# An antibody Fv against a bacterial DUF1667 domain-containing protein

The starting design is an antibody Fv modelled on a bacterial DUF1667 domain-containing protein, with VH lying mainly against a helix and neighbouring strands and VL against loops. Every structure and outcome here is computed, and none comes from a binding measurement.

Target: MSTRELTCVVCPGGCTIVVDVDNDETPVVTRIQGNNCPRGEAWARQEVENPMRTIASSVPVRGGDFPLVSVRTRRPIPLTKIREVMEEIRTLSLEAPVEIGSVVLASPAGCDTEVVATRRVKAAAPCAGA

Starting design: VH: QVQLQESGPGLVKPSETLSLTCTVSGFDILFSVLHWVRQAPGKGLEWLGVIINSGIAHYNTPFTSRLTISVDTSKNQFSLKLSSVTAADTAVYYCARSDDYAFDHWGQGTLVTVSS VL: EIVLTQSPDFQSVTPKEKVTITCRASQSVDSYLHWYQQKPDQSPKLLIKHATELQSGIPSRFSGSGSGTDFTLTINSLEAEDAATYYCQQDDSDPDTFGQGTKLEIK

Backbone model:
């Protein structure tokens, strides 16, 4: 059994919320204290029991004016899925051009989201002055 | 707190290999885009190369035959090796992290002098 | 590769003045142009990313504008601590390149 301290991000007040859990590996919240509203309590439970994160990374691009493109998950994914999602991303290679928002991976690790490009990579210019 | 710190010998003889390590903290190197940039004394900044989480590195064209960038995720470190150095390689060497390829965090830099 | 040409190379200015520094790219870089400040014996510090985005912790007297080939860094009401060399950088095309730098000196 352990206690965690969180700063609530739901409202401007930034409440300090204390959360008691039954274990650290698969925590189930046993008590929440210090929240000023129900949204803070719900947020704290979610953050402790099923934390969600947006992942950003880079993927190689062939034939582009830059060799990499930044990508991210469109929606947050469970923390427990991050490693599997990153392994799928590490296997990707794209062909230029790449447009902003293009889907590079649908349903990574079975998550209900996409991985999308967050910038454009243009096709490389032909050799000048041949 | 995101921090990067360069380390390595400050003096390297011509024709030898310059070797530097960047130790990072406050972020997971596995999810990062990491760069080496150098600055000759009194001169501007020169981008050397980048490495991503898959271990794929890309180098600025003049350095492709001499430069190796690698990562050791277990130590939260990435490194630079530049072979066959000359006096022209004397510079302050910076490691940096990028956020969408803008260099948002830099190490403090380490001066490497190439001299007999 | 894309050449970034800054103007001026050097400028001596009085505190409280408005300063503009320009960066001209040899071809369009859209908005993938960033600005850095480097004080003597320090590493560069990111001021502006993507032409106009002020980095967290940077004073609001700094601003950036432009797109395509012509970009401007503006310092409204210069402070003595702003004496430094300023660099633009593009990452639209391989390789990443920097401008030659603009040194500001405070009178």

Numbering is sequential along each chain. Binder residues are marked VH or VL, and unmarked residues belong to the target.

VH F31 rests on I82 and M86, while VH V50, VH I52 and VH Y101 gather around L68. VH N53 hydrogen-bonds to S57 and R90. VL D91 and VL D92 form salt bridges with R119 and K122, respectively. This design is the first template, the running best against which each candidate is judged.

## 1. VH V33→H and VH S54→W

The pair brings a large predicted loss. In the template, VH V33 grazes S58 and VH S54 lies against R90. The candidate has no reliable pose. Crowding by the larger rings is plausible, but neither substitution can be singled out.

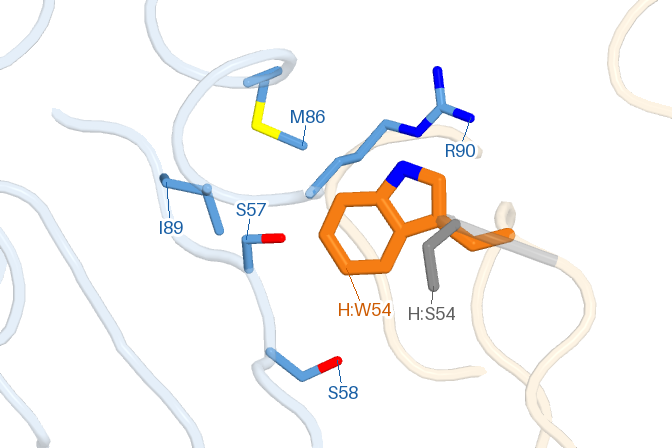
VH S54→W near S57, M86 and R90, with the old side chain gray, the new one orange and target residues blue. Here and below, any dashes link polar atoms that lie close in one sampled model; the description keeps to bonds found in a majority of the models.

## 2. VL S28→R

The prediction is essentially unchanged, and the template stays. VL S28 only brushes K122, and arginine finds no lasting partner, which suggests a peripheral position. The hydrogen bond from VH N53 to S57 disappears at no evident cost.

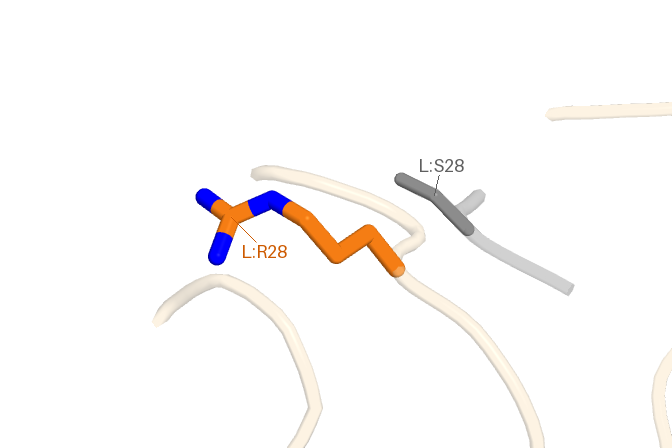
VL S28→R, with no target residue near enough to draw.

## 3. VL D91→G

A large predicted loss follows. The aspartate holds R119 through a salt bridge and a backbone hydrogen bond, whereas the candidate cannot be placed with confidence. Glycine removes the whole side chain and frees the backbone, which may unsettle CDR-L3.

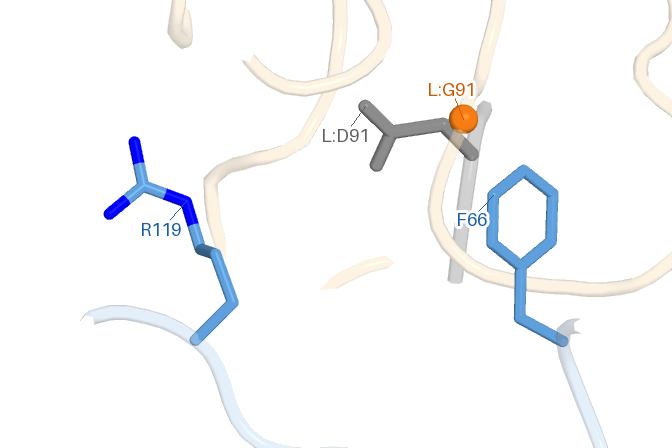
VL D91→G beside F66 and R119.

## 4. VH I52→L and VL D94→N

The result is a large predicted loss. VH I52 sits on S58 and L68, while VL D94 touches F66 and P67 and bonds backbone to backbone with D65. Both substitutions roughly preserve size, but one moves a branch point and the other removes a charge. With no dependable pose, the cause remains open.

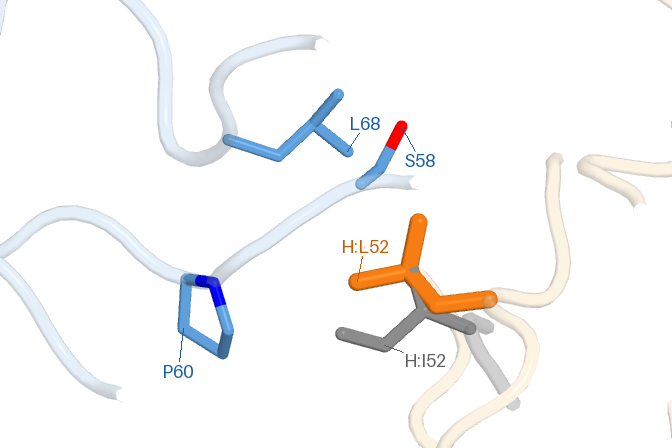
VH I52→L among S58, P60 and L68.

## 5. VH H58→Y and VH Y101→D

This candidate gives a predicted gain and becomes the template. VH Y58 keeps the contact with P67 and also reaches L68. VH D101 gives up the tyrosine's hydrogen bond to S58 and its contacts with F66 and L68, but forms a salt bridge with R119.

Nearby, VH D100 switches its hydrogen bond from S70 to T118, and VL D92 pairs with R120. Better charge matching to this basic loop is a likely contributor, though the two substitutions share the credit.

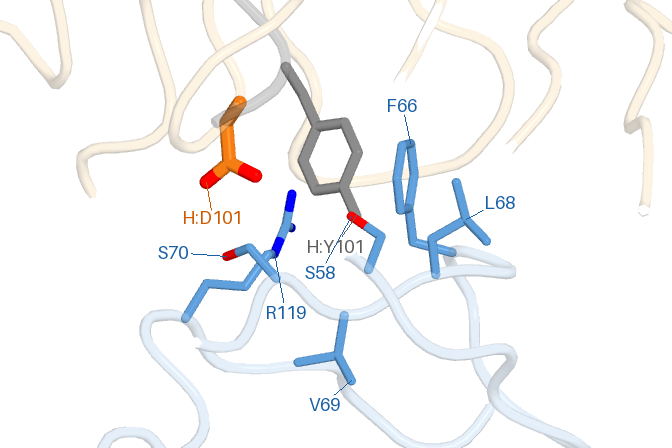
VH Y101→D with S58, F66, L68 and R119.

## 6. VH V50→F and VL D91→I

Together these cause a large predicted loss. In the template, VH V50 touches L68, and VL D91 meets F66 and R119. No credible pose emerges. Phenylalanine may be too bulky beside L68, or isoleucine may suit the polar surroundings of R119 poorly.

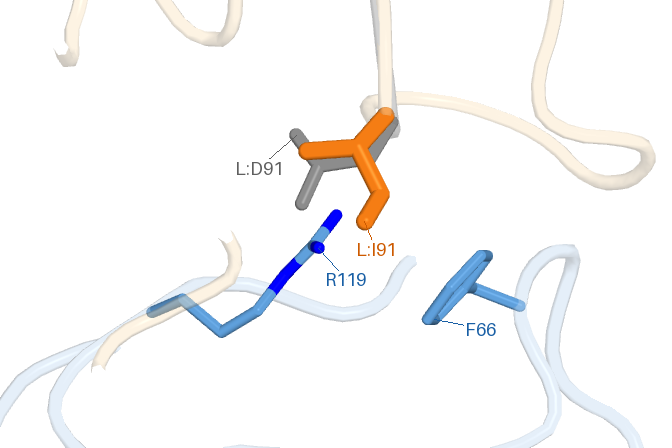
VL D91→I next to F66 and R119.

## 7. VL D92→R and VL S93→R

The outcome is a predicted loss. VL R92 turns a like-charge encounter with D65 into a salt bridge, but forfeits the bridges to R120 and K122 and brings positive charge near R119 and K122. VL R93, like the serine, only skims D65 and F66. The basic neighbours appear to outweigh the acidic one.

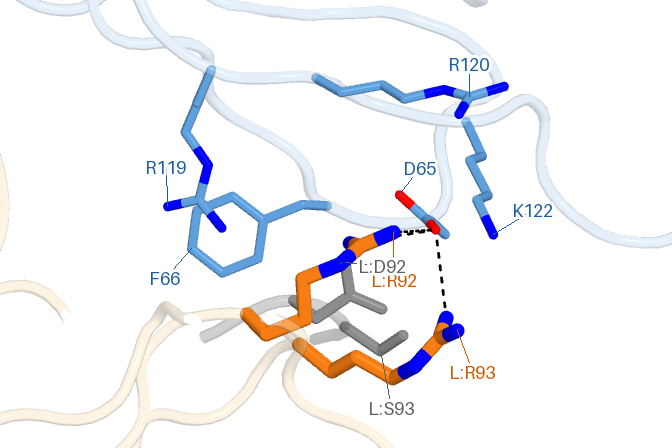
VL D92→R and VL S93→R near D65, R119, R120 and K122.

## 8. VL D91→T and VL D94→A

A predicted gain makes this the new template. VL T91 loses the salt bridge to R119 but keeps the backbone hydrogen bond and the F66 contact. VL A94 retains its backbone bond to D65 while shedding contacts with F66 and P67. Elsewhere, VH F31 gains E87 and R90.

Removing negative charge near D65 may help, although the substitutions are not tested separately. In this combination, the salt bridge at VL 91 is dispensable.

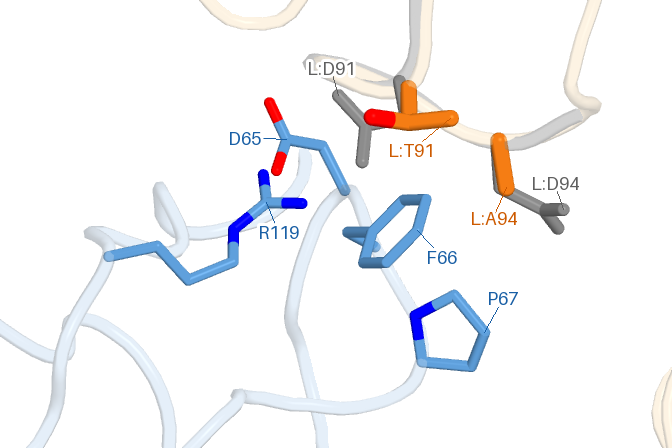
VL D91→T and VL D94→A with D65, F66, P67 and R119.

## 9. VL S93→R

Neither gain nor loss is predicted, so serine stays. Both side chains lean on D65. Arginine forms no salt bridge there and approaches the like charge of K122, so attraction and repulsion may cancel.

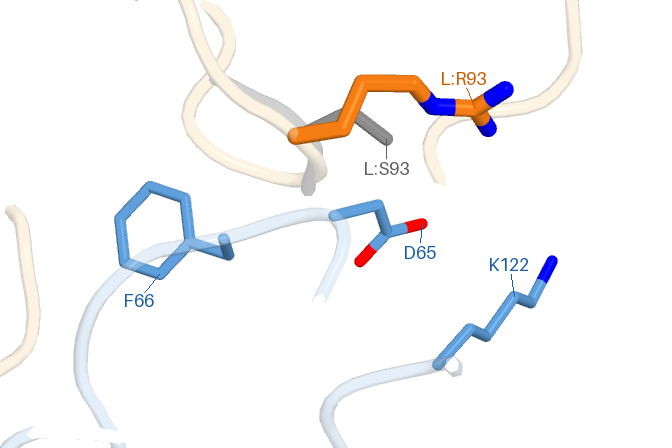
VL S93→R near D65, F66 and K122.

## 10. VL T91→N and VL S93→Q

This pair yields a predicted loss. VL N91 preserves the contacts with F66 and R119, and VL Q93 still touches D65. Farther away, VH D100 loses S70 and VH D101 loses F66, while VH N53 regains a bond to R90. These mixed changes do not clearly explain the result.

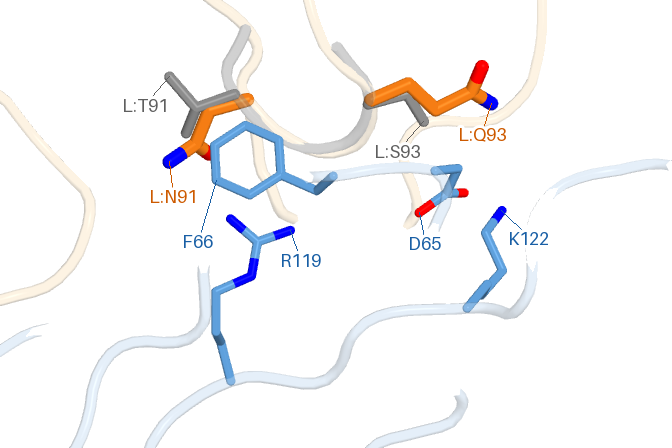
VL T91→N and VL S93→Q beside D65, F66 and R119.

## 11. VH D101→H and VL S93→E

The candidate shows a predicted loss. VH H101 touches F66, L68 and R119, but replaces the salt bridge to R119 with a hydrogen bond. VL E93 puts negative charge beside D65, and VL Y32 and VL D92 let go of R120. Poorer charge matching at either substituted site could be responsible.

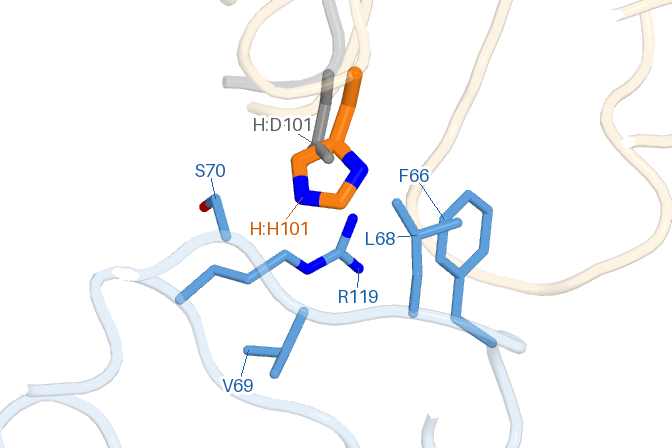
VH D101→H among F66, L68 and R119.

## 12. VH S54→F and VL S93→F

Here the predicted loss is large. VH F54 presses on R90, which serine hardly reaches, and VL F93 stays against D65. Meanwhile, VH N53 loses its packing against R90 and VH F31 leaves E87. The rings may disturb neighbouring contacts worth more than their own.

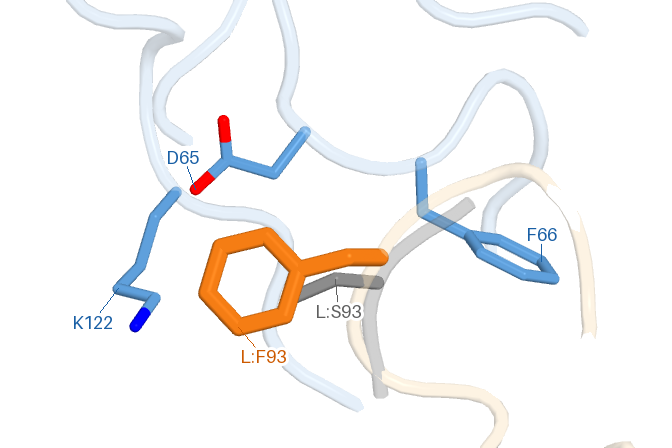
VL S93→F with D65, F66 and K122.

## 13. VH V33→A and VL D96→L

These substitutions produce a predicted loss. VH V33 rests on L68 in the template, and alanine scarcely reaches it. VL L96 makes fuller contact with F66, but VH D101 loses its own, and VH F31 slips from E87 and R90. The added nonpolar contact apparently fails to offset looser packing elsewhere.

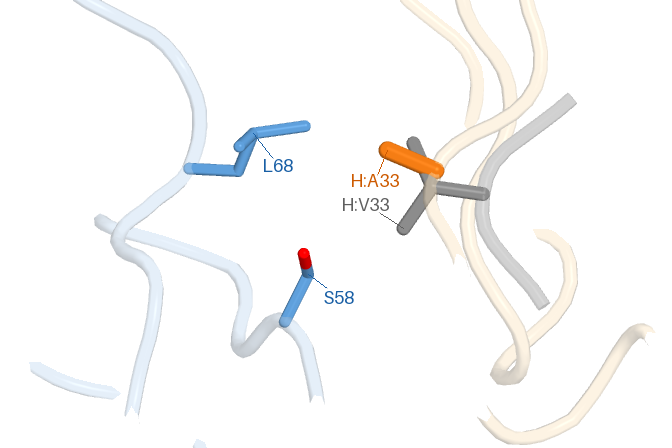
VH V33→A beside S58 and L68.

## 14. VL A94→Y

This single substitution leads to a large predicted loss. Alanine sits close enough to the target loop to bond backbone to backbone with D65, and the tyrosine candidate has no trustworthy pose. Such a close approach probably leaves little room for a ring.

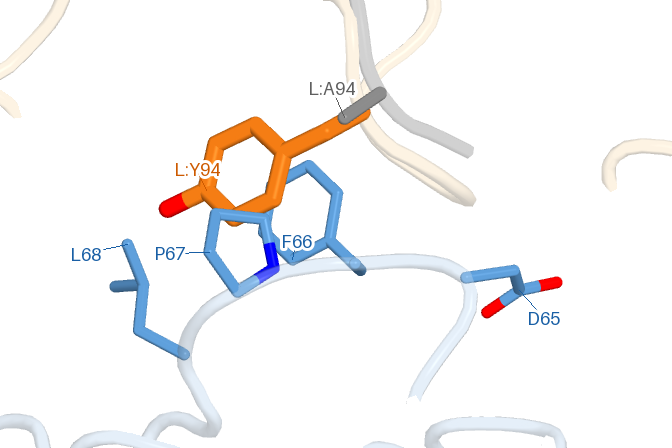
VL A94→Y laid onto the template's pose, near D65, F66, P67 and L68.

## 15. VH V33→W and VH D100→H

A large loss is predicted. The template sets VH V33 against L68 and bonds VH D100 to S70, but the candidate's placement is uncertain. Tryptophan may overfill the space over the strand, though the histidine could also contribute.

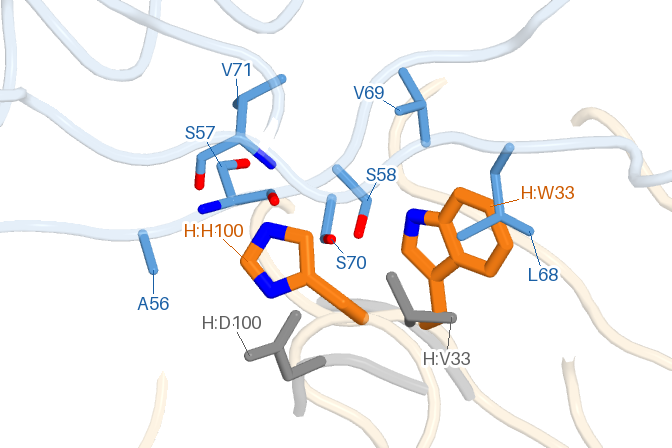
VH V33→W and VH D100→H laid onto the template's pose, near S58, L68 and S70.

## 16. VH S54→A

Alanine brings a predicted gain and is carried into the template. Like serine, it only grazes R90, but its neighbours gain hydrogen bonds. The backbones of VH L30 and VH N53 now bond to R90, and VH N53 also reaches the backbone of S58. Removing the hydroxyl may let CDR-H2 settle more favorably against the target.

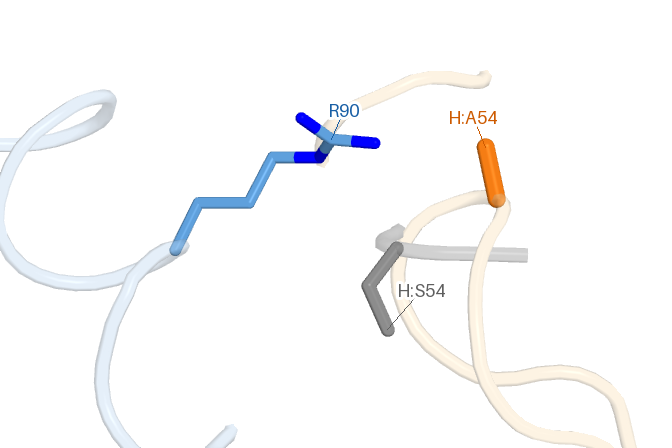
VH S54→A next to R90.

## 17. VH N53→G

The substitution incurs a large predicted loss. Asparagine links the backbone of S58 with R90 on the helix, whereas glycine keeps no stable contact. The bond from VH L30 to R90 also goes, suggesting that VH N53 organizes this part of the interface.

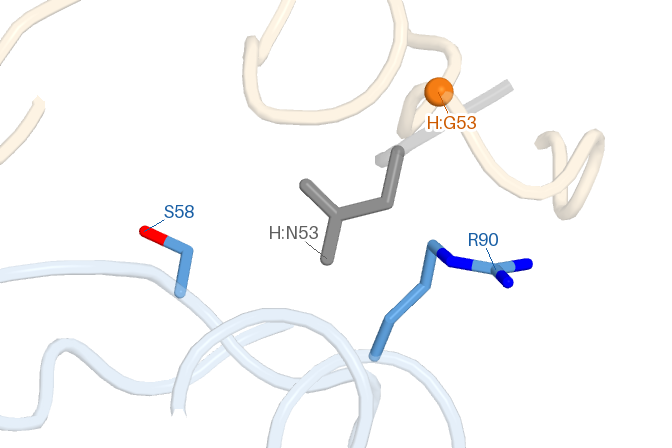
VH N53→G with S58 and R90.

## The resulting design

Candidate 16 is the best overall, with a large predicted gain over the start and a confidently modelled interface. It carries VH S54→A, VH H58→Y, VH Y101→D, VL D91→T and VL D94→A.

Final design: VH: QVQLQESGPGLVKPSETLSLTCTVSGFDILFSVLHWVRQAPGKGLEWLGVIINAGIAYYNTPFTSRLTISVDTSKNQFSLKLSSVTAADTAVYYCARSDDDAFDHWGQGTLVTVSS VL: EIVLTQSPDFQSVTPKEKVTITCRASQSVDSYLHWYQQKPDQSPKLLIKHATELQSGIPSRFSGSGSGTDFTLTINSLEAEDAATYYCQQTDSAPDTFGQGTKLEIK

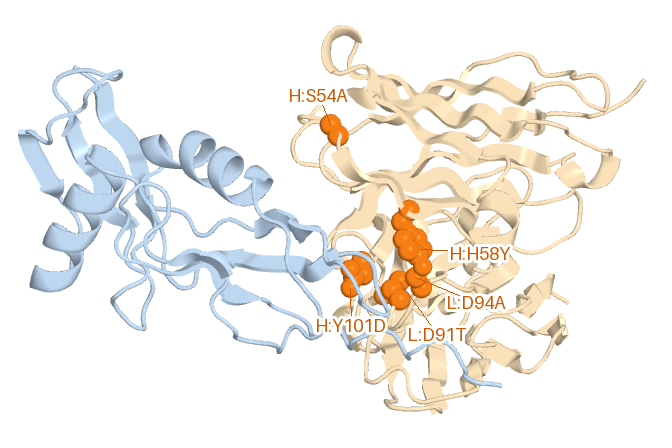
The whole complex, with the target pale blue, the binder pale orange and side chains that differ from the start as orange spheres.

## What this target wants from a binder

Over the helix and strands, the predictions favor closely fitted packing: aromatic VH F31 against M86 and its neighbours, branched VH V33 and VH I52 on L68, and VH Y58 on nearby P67. Polar VH N53 ties S58 to R90, with a small alanine preferred beside it at VH 54.

At the basic loop, they favor acidic partners, with VH D101 facing R119 and both VL D30 and VL D92 facing R120. VL Y32 lies against both arginines. Compact VL T91 and VL A94 touch F66 while making backbone hydrogen bonds to R119 and D65, respectively.

The clearest things to avoid are glycine at VH 53 or VL 91 and tyrosine at VL 94. Paired substitutions also argue, less directly, against rings at VH 33 or VH 54 and positive charge at VL 92. Across this surface, the predictions favor side chains that preserve backbone hydrogen bonds and suit the local charge over those that simply add bulk.